# A nanobody against a translationally-controlled tumor protein: questions and answers

What is the target? It is a putative translationally-controlled tumor protein from Oxymonadida, and the sequence shown may be one domain of it. This protein family is widely conserved among eukaryotes.

Target sequence: MRIYKDIFTNDEMCSDAFPLKLISSVVMEIEAKMIKEGVGDIDIGANPSSEEAEDAIQDDVVMVNNVISVFHLQETPFDKKSFMTYIKAYMKRIKEYLEKNKPERVAGFMADIQDFVKDILKRFDDFQFFTGEQMDPEAGIAIMFYKEDGITPYFYFFRDGLKEEKY

What is the binder? It is a nanobody, a single antibody domain that binds mainly through three loops, CDR1, CDR2 and CDR3. Residues are numbered sequentially along each chain, not by an antibody scheme.

Starting binder sequence: QVQLVESGGGLVQAGGSLRLSCAASGFGGSILSMHWYRQAPGKEREWVAAIRVRNGKMHYADSVKGRFTISRDNAKNTVYLQMNSLKPEDTAVYYCNVLQKISNGVYINYWGQGTQVTVSA

The two are predicted to dock like this:
Amino acid sequence: MRIYKDIFTNDEMCSDAFPLKLISSVVMEIEAKMIKEGVGDIDIGANPSSEEAEDAIQDDVVMVNNVISVFHLQETPFDKKSFMTYIKAYMKRIKEYLEKNKPERVAGFMADIQDFVKDILKRFDDFQFFTGEQMDPEAGIAIMFYKEDGITPYFYFFRDGLKEEKY
Amino acid sequence: QVQLVESGGGLVQAGGSLRLSCAASGFGGSILSMHWYRQAPGKEREWVAAIRVRNGKMHYADSVKGRFTISRDNAKNTVYLQMNSLKPEDTAVYYCNVLQKISNGVYINYWGQGTQVTVSA
């Protein structure tokens, strides 16, 4: 299992224990789930009574986003202006890190990150934004959205803002 | 305190139309999305349609695309399902569902009691 940590704060942001896809050279996509709070998969499967299933369906149920819960991601509000201020500073910070530590990545990062930022701004209202656990306003973020089913949450992460640790 | 009340179900001939309503009340926090589900006798509950409150985006199951339309009245906190070109296989109890954010990463699904839709051949 690989844990992906913010390169600046060392916050654990996501892992490959969740479905993970590289959608470009700069963006990792993680598939999350809304799961029932306080109920393990084994307990649900070990107690499959149709009466209990029907009761759960008709009763109000507390749900958690499993990625937010596991990594203690903290929602941070952005409007377009505050996002532009943030992303401008963050891209500079990543570029400086790459120039020092991974100079071969600089050109690819600068080329591809612009298209990603344009897409975020074009569809800005689709997204909710999260910091890592420390809530560092200058570090990386997770960007949440939904696809066609309207139910399954997904997250974008800046790949060049993460470092991987094997466990 | 939170209530979801579905209405508009009934008996209709194949090819007919029905409009379901779900009146939502008692919500003290942010509603993220509103949904319709259905359950036919002896089958698992299936998702039908969703509307996201923040951006108004609408989503549909493949089995109902082009025939059903979800919409929302912001002033009344009411969600609707316009069902056109109904088929016998659309026969089910239709349930309203609301997803509300409580706190960071924590949500509640609320369910209505359901309204019966019966489509005769």

What does the site look like? It mixes acidic and greasy surface. The target offers acids at E75, D125, D126 and E148, hydrophobic side chains at M34, I57 and M63, and an exposed strand edge from V61 to N65. In the starting model, the binder's CDR3 runs along that strand, pairing backbone to backbone with V61, M63 and N65, while its CDR2 faces D125, D126 and the stretch from Y146 to G150.

How sure is any of this? Structures and outcomes alike are computed, not measured; they are plausible but untested. Each trial is compared with the running best, which changes only when a trial improves on it.

## 1. R52→M

True or false: compared with the running best, here the starting design, R52→M is predicted to change binding to the target very little? R52 sits in the binder's CDR2, where it rests against the target's Y146.

Result: False; predicted binding improves. M52 keeps the contact with Y146, while the binder's Y107 loses its contact with M63. The contact list doesn't explain the gain, though an uncharged, greasy side chain may simply suit the aromatic Y146 better. M52 joins the running best.

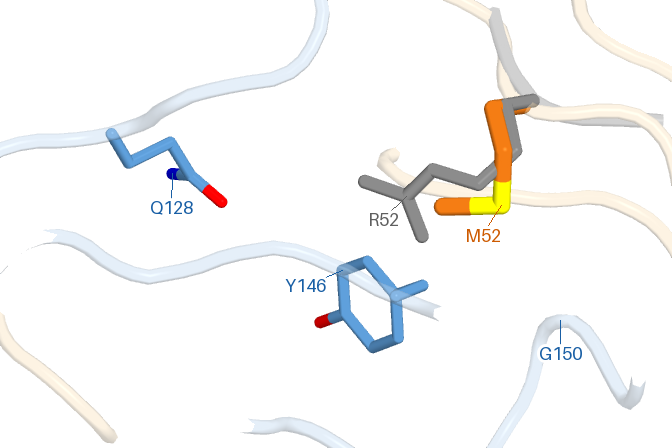
Close-up of R52→M, with the old side chain in gray, the new one in orange and the target's Q128, Y146 and G150 in blue. These views use one predicted model apiece and draw its polar contacts as dashes; the discussion ignores those that don't recur across predictions.

## 2. L32→G

True or false: relative to the running best, L32→G would favor predicted binding to the target? L32 is in the binder's CDR1 and makes only marginal contact with the target's Q128 and Y146.

Result: False; it is predicted to disfavor binding. G32 has no lasting contact with the target. Nearby, the binder's N55 loses its hydrogen bond to D126, although R54 gains one to the backbone of D125 and W111 now meets I57. Glycine has no side chain to offer, so losing leucine's greasy bulk is a likely cause. The running best stays as it was.

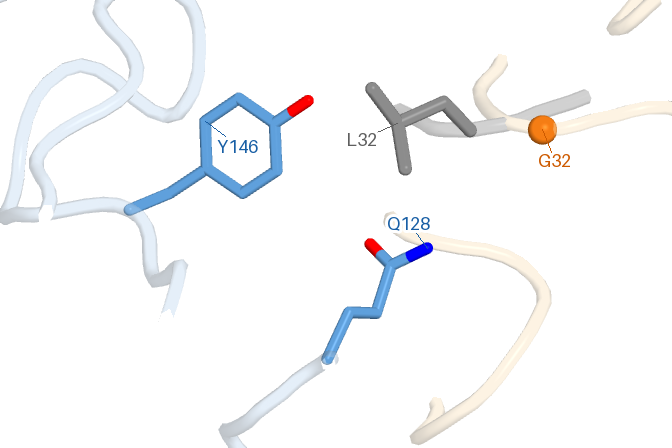
Close-up of L32→G beside the target's Q128 and Y146.

## 3. H59→E with Y110→L

Could I trouble you to assess whether H59→E and Y110→L together turn this binder into a better or a worse predicted binder? H59, in CDR2, hydrogen-bonds through its side chain to the backbone of the target's K147 and touches E148, D149 and G150. Y110, in CDR3, only grazes D59.

Result: A worse binder, by prediction. E59 still touches E148 and G150 but loses the hydrogen bond to K147, while L110 rests on D60. The binder's K57 also loses its close packing on D126. A negative side chain beside E148 probably invites repulsion, but this pair can't show how the blame divides. Neither mutation is kept.

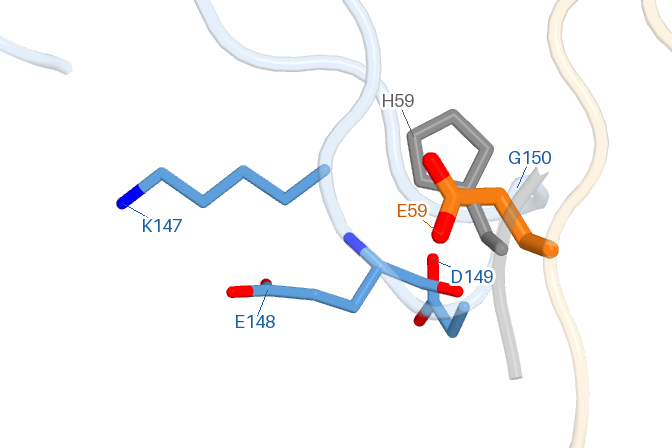
Close-up of H59→E beside the target's K147, E148, D149 and G150.

## 4. H35→W with L99→M

What's the predicted verdict on H35→W combined with L99→M? H35, at the end of CDR1, lightly touches the target's G150 and I151. L99, in CDR3, lightly touches M34.

Result: Unfavourable, with weaker predicted binding. W35 makes fuller contact with G150 and I151, and M99 reaches both M34 and M63, if only faintly. More contact doesn't bring a better prediction here, and the contacts don't say why. Neither mutation is kept, and their effects remain unseparated.

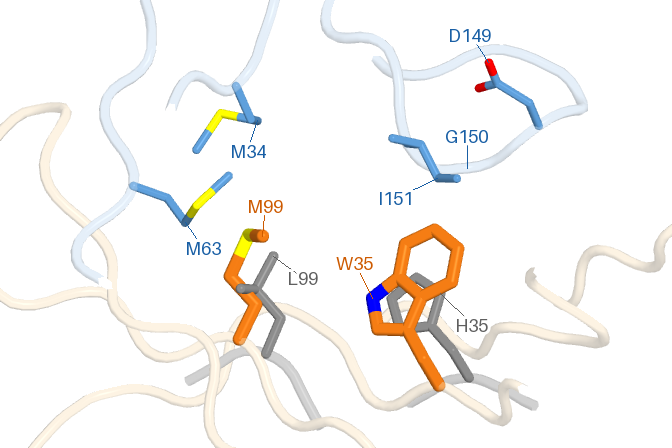
Close-up of H35→W and L99→M, with the target's M34, M63, D149, G150 and I151.

## 5. H35→T with K57→N

True or false: compared with the running best, H35→T plus K57→N is predicted to change binding to the target very little? H35 lies lightly against G150 and I151. K57, in CDR2, forms a salt bridge with the target's D126 and packs against it.

Result: False; predicted binding deteriorates. T35 has no steady contact with the target, and N57 replaces the salt bridge with a hydrogen bond to D126. Losing the positive charge opposite an acid is a likely contributor, though the two mutations are tested together. Both are dropped.

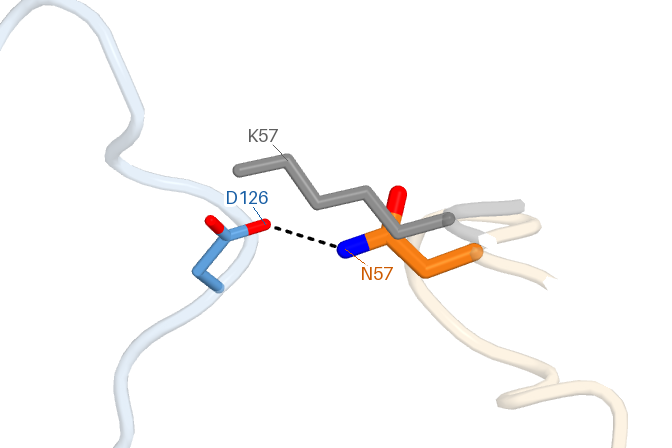
Close-up of K57→N beside the target's D126.

## 6. H35→V

True or false: relative to the running best, H35→V would favor predicted binding to the target? This trial changes H35 alone, with its slight contacts to G150 and I151.

Result: False; it is predicted to disfavor binding. V35 loses those contacts, even as the binder's Y107 regains one with M63. Valine is smaller than histidine and nonpolar, and either difference may matter; the lost contacts are too slight to settle it. H35 stays.

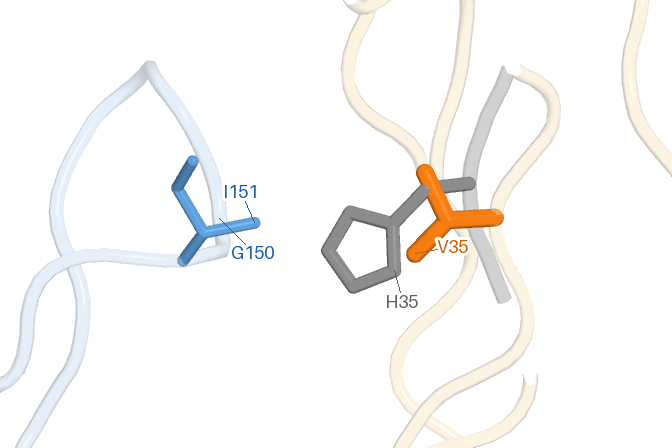
Close-up of H35→V near the target's G150 and I151.

## 7. L99→F with N104→S

Could I trouble you to assess whether L99→F and N104→S together turn this binder into a better or a worse predicted binder? L99 brushes M34. N104, also in CDR3, hydrogen-bonds through its side chain to the backbone of the target's L73 and E75, and packs on Q74.

Result: A much worse binder, by prediction. The model no longer settles on a dependable placement, so no new contacts can be read for F99 or S104. Serine is shorter than asparagine and lacks its amide, which may cost the hold on L73 and E75, but the pair leaves the cause open. Neither mutation is kept.

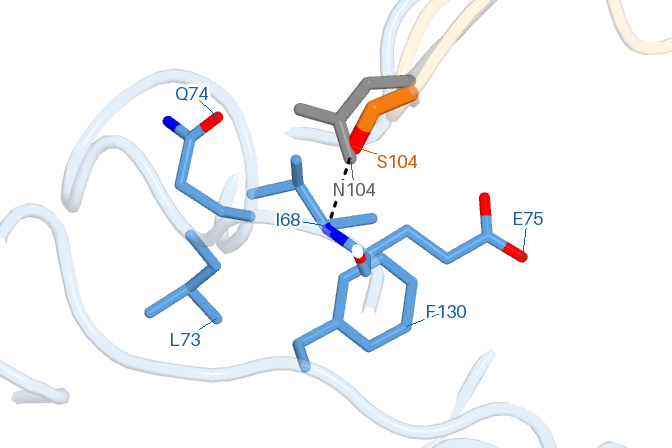
Close-up of N104→S, with the target's I68, L73, Q74, E75 and F130.

## 8. N104→Y

What's the predicted verdict on N104→Y? N104 is changed alone, from the same role: side-chain hydrogen bonds to the backbone of L73 and E75, and packing on Q74.

Result: Strongly unfavourable, with much weaker predicted binding. Again the model finds no dependable placement, so Y104 has no contacts to report. Tyrosine is bulkier and lacks the amide, so it probably can't stand in for asparagine here. N104 stays.

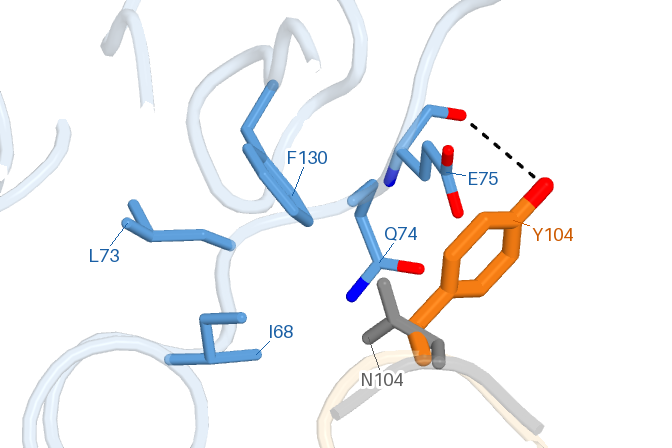
Close-up of N104→Y, with the target's I68, L73, Q74, E75 and F130.

## 9. K57→M

True or false: compared with the running best, K57→M is predicted to change binding to the target very little? K57 is the CDR2 lysine that packs on D126 and forms a salt bridge with it.

Result: False; predicted binding deteriorates. M57 only skims D126. Methionine is similar in length but carries no charge, so the missing salt bridge is the likely reason. K57 stays.

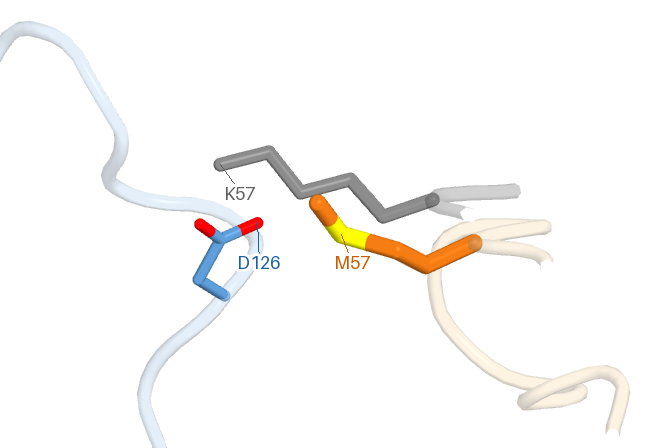
Close-up of K57→M beside the target's D126.

## 10. L99→F

True or false: relative to the running best, L99→F would favor predicted binding to the target? L99 is now changed alone, from its faint contact with M34.

Result: False; predicted binding would be essentially unaffected. F99 packs on M34 and M63, and the binder's R45 and W111 both meet I57 while I108 meets D60. These added contacts bring no predicted gain, for reasons they don't reveal. Since F99 alone is tolerated, S104 is the likelier source of the earlier collapse in the pair. The running best keeps L99.

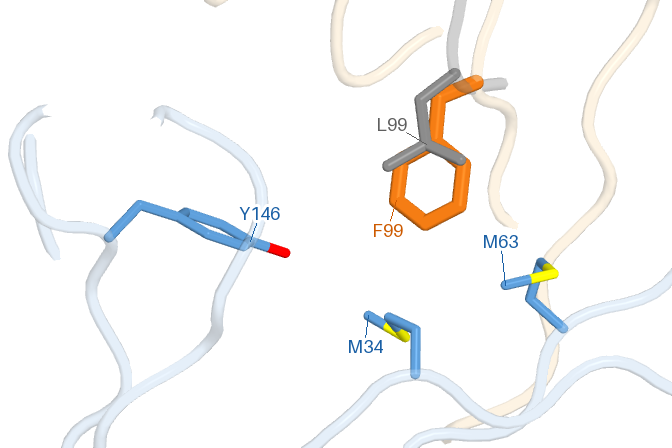
Close-up of L99→F, with the target's M34, M63 and Y146.

## 11. N55→S with K101→Q

Could I trouble you to assess whether N55→S and K101→Q together turn this binder into a better or a worse predicted binder? N55, in CDR2, packs on D125 and hydrogen-bonds to D126 and to the backbone of D125. K101, in CDR3, forms a salt bridge with E75.

Result: A better binder, by prediction. S55 keeps only its packing on D125, while Q101 hydrogen-bonds to both E75 and Q128; the binder's R54 also packs on D125. Glutamine's uncharged amide can pair with both partners, which may help, but the gain belongs to the pair. S55 and Q101 join M52 in the running best.

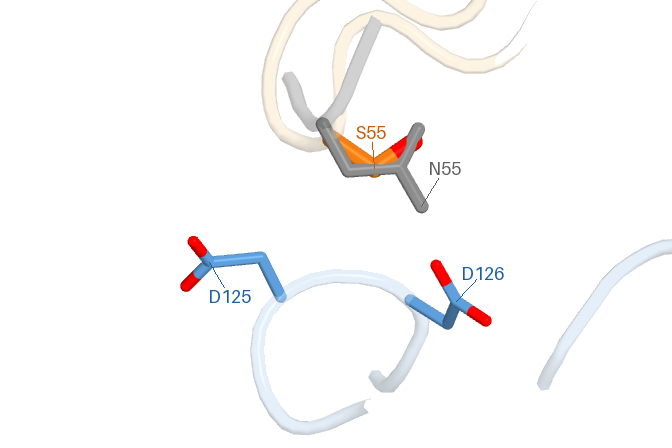
Close-up of N55→S beside the target's D125 and D126.

## 12. K57→R

What's the predicted verdict on K57→R? K57 holds D126 by packing and a salt bridge, but its positive charge also lies close to the target's R123.

Result: Favourable: predicted binding improves. R57 keeps both contacts with D126 without the close approach to R123, so reduced repulsion is a plausible reason. The binder's S55 gains a hydrogen bond to D126, while W111 loses its contact with Q58. R57 joins the running best.

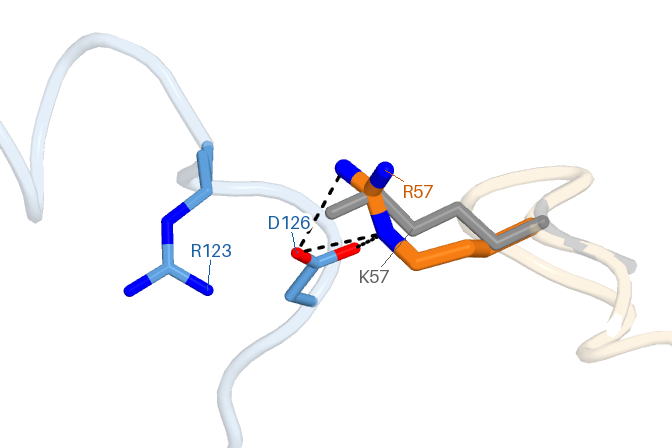
Close-up of K57→R, with the target's R123 and D126.

## 13. Q101→Y

True or false: compared with the running best, Q101→Y is predicted to change binding to the target very little? Q101 hydrogen-bonds to E75 and Q128.

Result: False; predicted binding deteriorates. Y101 keeps the hydrogen bond to E75 but not the one to Q128, and the binder's S55 loses its bond to D126. Tyrosine lacks glutamine's amide, which may be why it satisfies only one partner. Q101 stays.

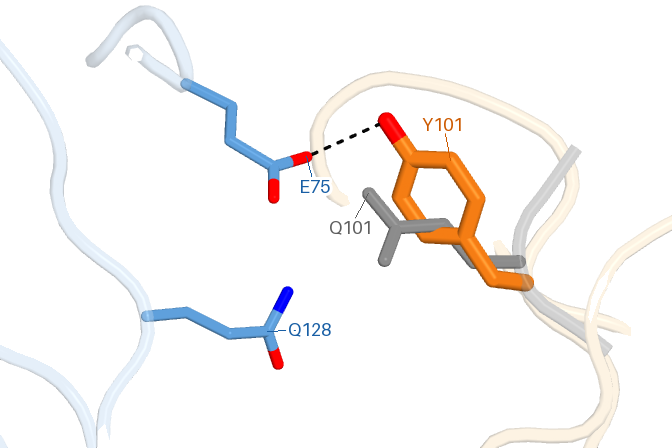
Close-up of Q101→Y, with the target's E75 and Q128.

## 14. Y107→F

True or false: relative to the running best, Y107→F would favor predicted binding to the target? Y107, in CDR3, packs on M34 and pairs backbone to backbone with M63.

Result: False; it is predicted to disfavor binding. F107 keeps both contacts, so they don't explain the loss. The only chemical change is the missing hydroxyl, which suggests that this polar group is useful in some way. Y107 stays.

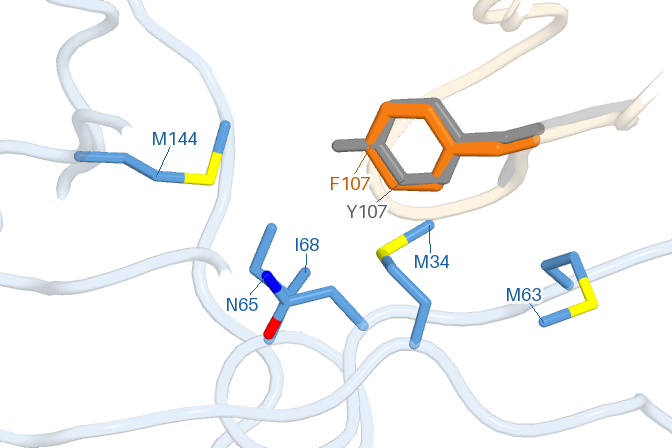
Close-up of Y107→F, with the target's M34, M63, N65, I68 and M144.

## 15. R54→S with R57→K

Could I trouble you to assess whether R54→S and R57→K together turn this binder into a better or a worse predicted binder? R54, in CDR2, packs on D125 and hydrogen-bonds through its side chain to the backbone of D125 and F127. R57 packs on D126 and forms a salt bridge with it.

Result: A much worse binder, by prediction. S54 keeps only the hydrogen bond to D125's backbone. K57 still holds D126 but again lies close to R123, and S55 loses its bond to D126. Serine is too short and uncharged to replace arginine fully, a likely part of the loss, though the pair doesn't isolate it. Both arginines stay.

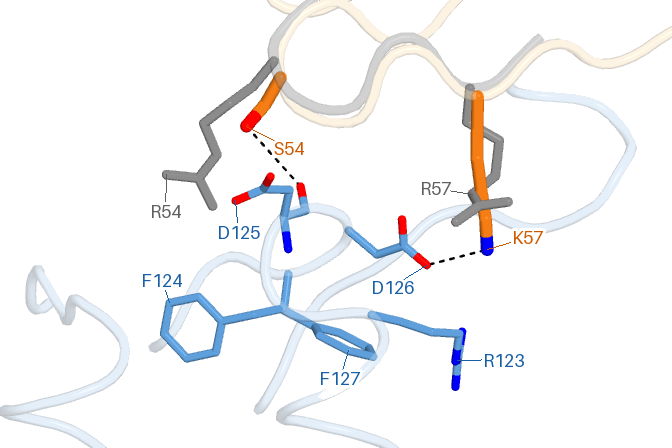
Close-up of R54→S and R57→K, with the target's R123, F124, D125, D126 and F127.

## 16. H59→E

What's the predicted verdict on H59→E? H59 is changed alone this time; it hydrogen-bonds to the backbone of K147 and packs on E148 and G150.

Result: Unfavourable, with weaker predicted binding. E59 touches only E148, and the binder's R57 loses its packing on D126. Placing a negative charge beside E148 is the likely problem, along with the lost hydrogen bond. H59 stays.

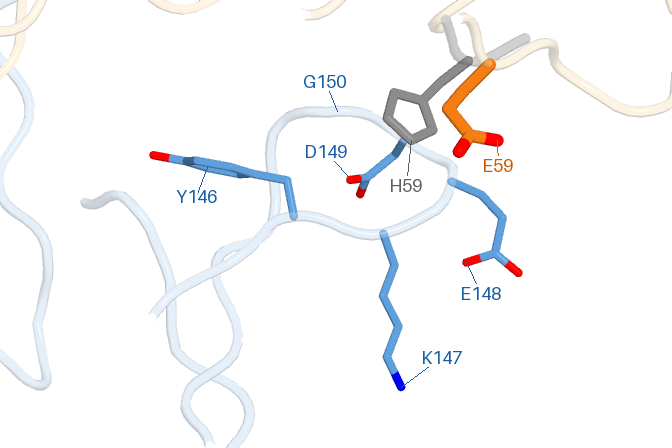
Close-up of H59→E, with the target's Y146, K147, E148, D149 and G150.

## Which design comes out best?

The overall best is the running best after K57→R. It carries R52→M, N55→S, K57→R and K101→Q, and is predicted to bind far better than the starting design.

Final binder sequence: QVQLVESGGGLVQAGGSLRLSCAASGFGGSILSMHWYRQAPGKEREWVAAIMVRSGRMHYADSVKGRFTISRDNAKNTVYLQMNSLKPEDTAVYYCNVLQQISNGVYINYWGQGTQVTVSA

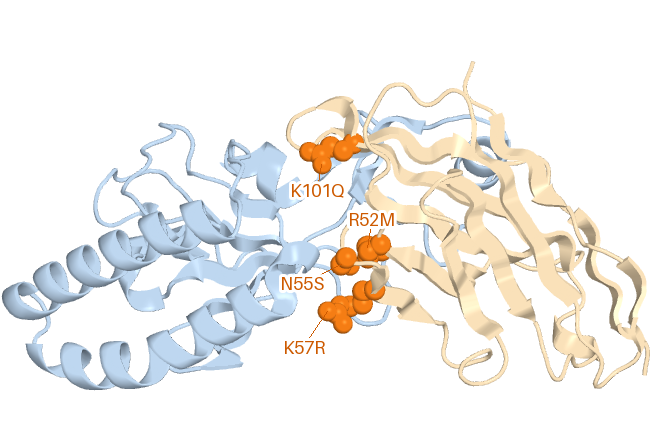
The whole final complex, with the target in pale blue, the binder in pale orange and the side chains that differ from the start as orange spheres.

## What does this target want from a binder?

Which positions matter most? The predictions favor keeping N104, whose side chain holds the backbone of L73 and E75: tyrosine alone is strongly unfavourable, and serine fails badly in a pair. CDR3 should also keep Y107, since even phenylalanine costs something, and its backbone pairing with V61, M63 and N65.

What suits the acidic patch? A positive side chain at 57 facing D126, with arginine favored over lysine; uncharged replacements do worse. R54 appears valuable beside D125, though its loss is tested only alongside another change. S55 fits the best design, but its own share of the gain is unknown.

What suits the rest? Methionine at 52 is favored next to Y146, and glutamine at 101 over tyrosine near E75 and Q128. Histidine is favored at 59, where glutamate faces E148, and at 35, where no replacement tried helps. Leucine at 32 is better than glycine, while position 99 accepts leucine or phenylalanine equally.

What should be avoided? The predictions disfavor negative charge near E148, loss of positive charge opposite D126, and any swap that gives up N104's amide. They also warn against counting contacts alone, because added greasy contact at 99 brings no predicted benefit.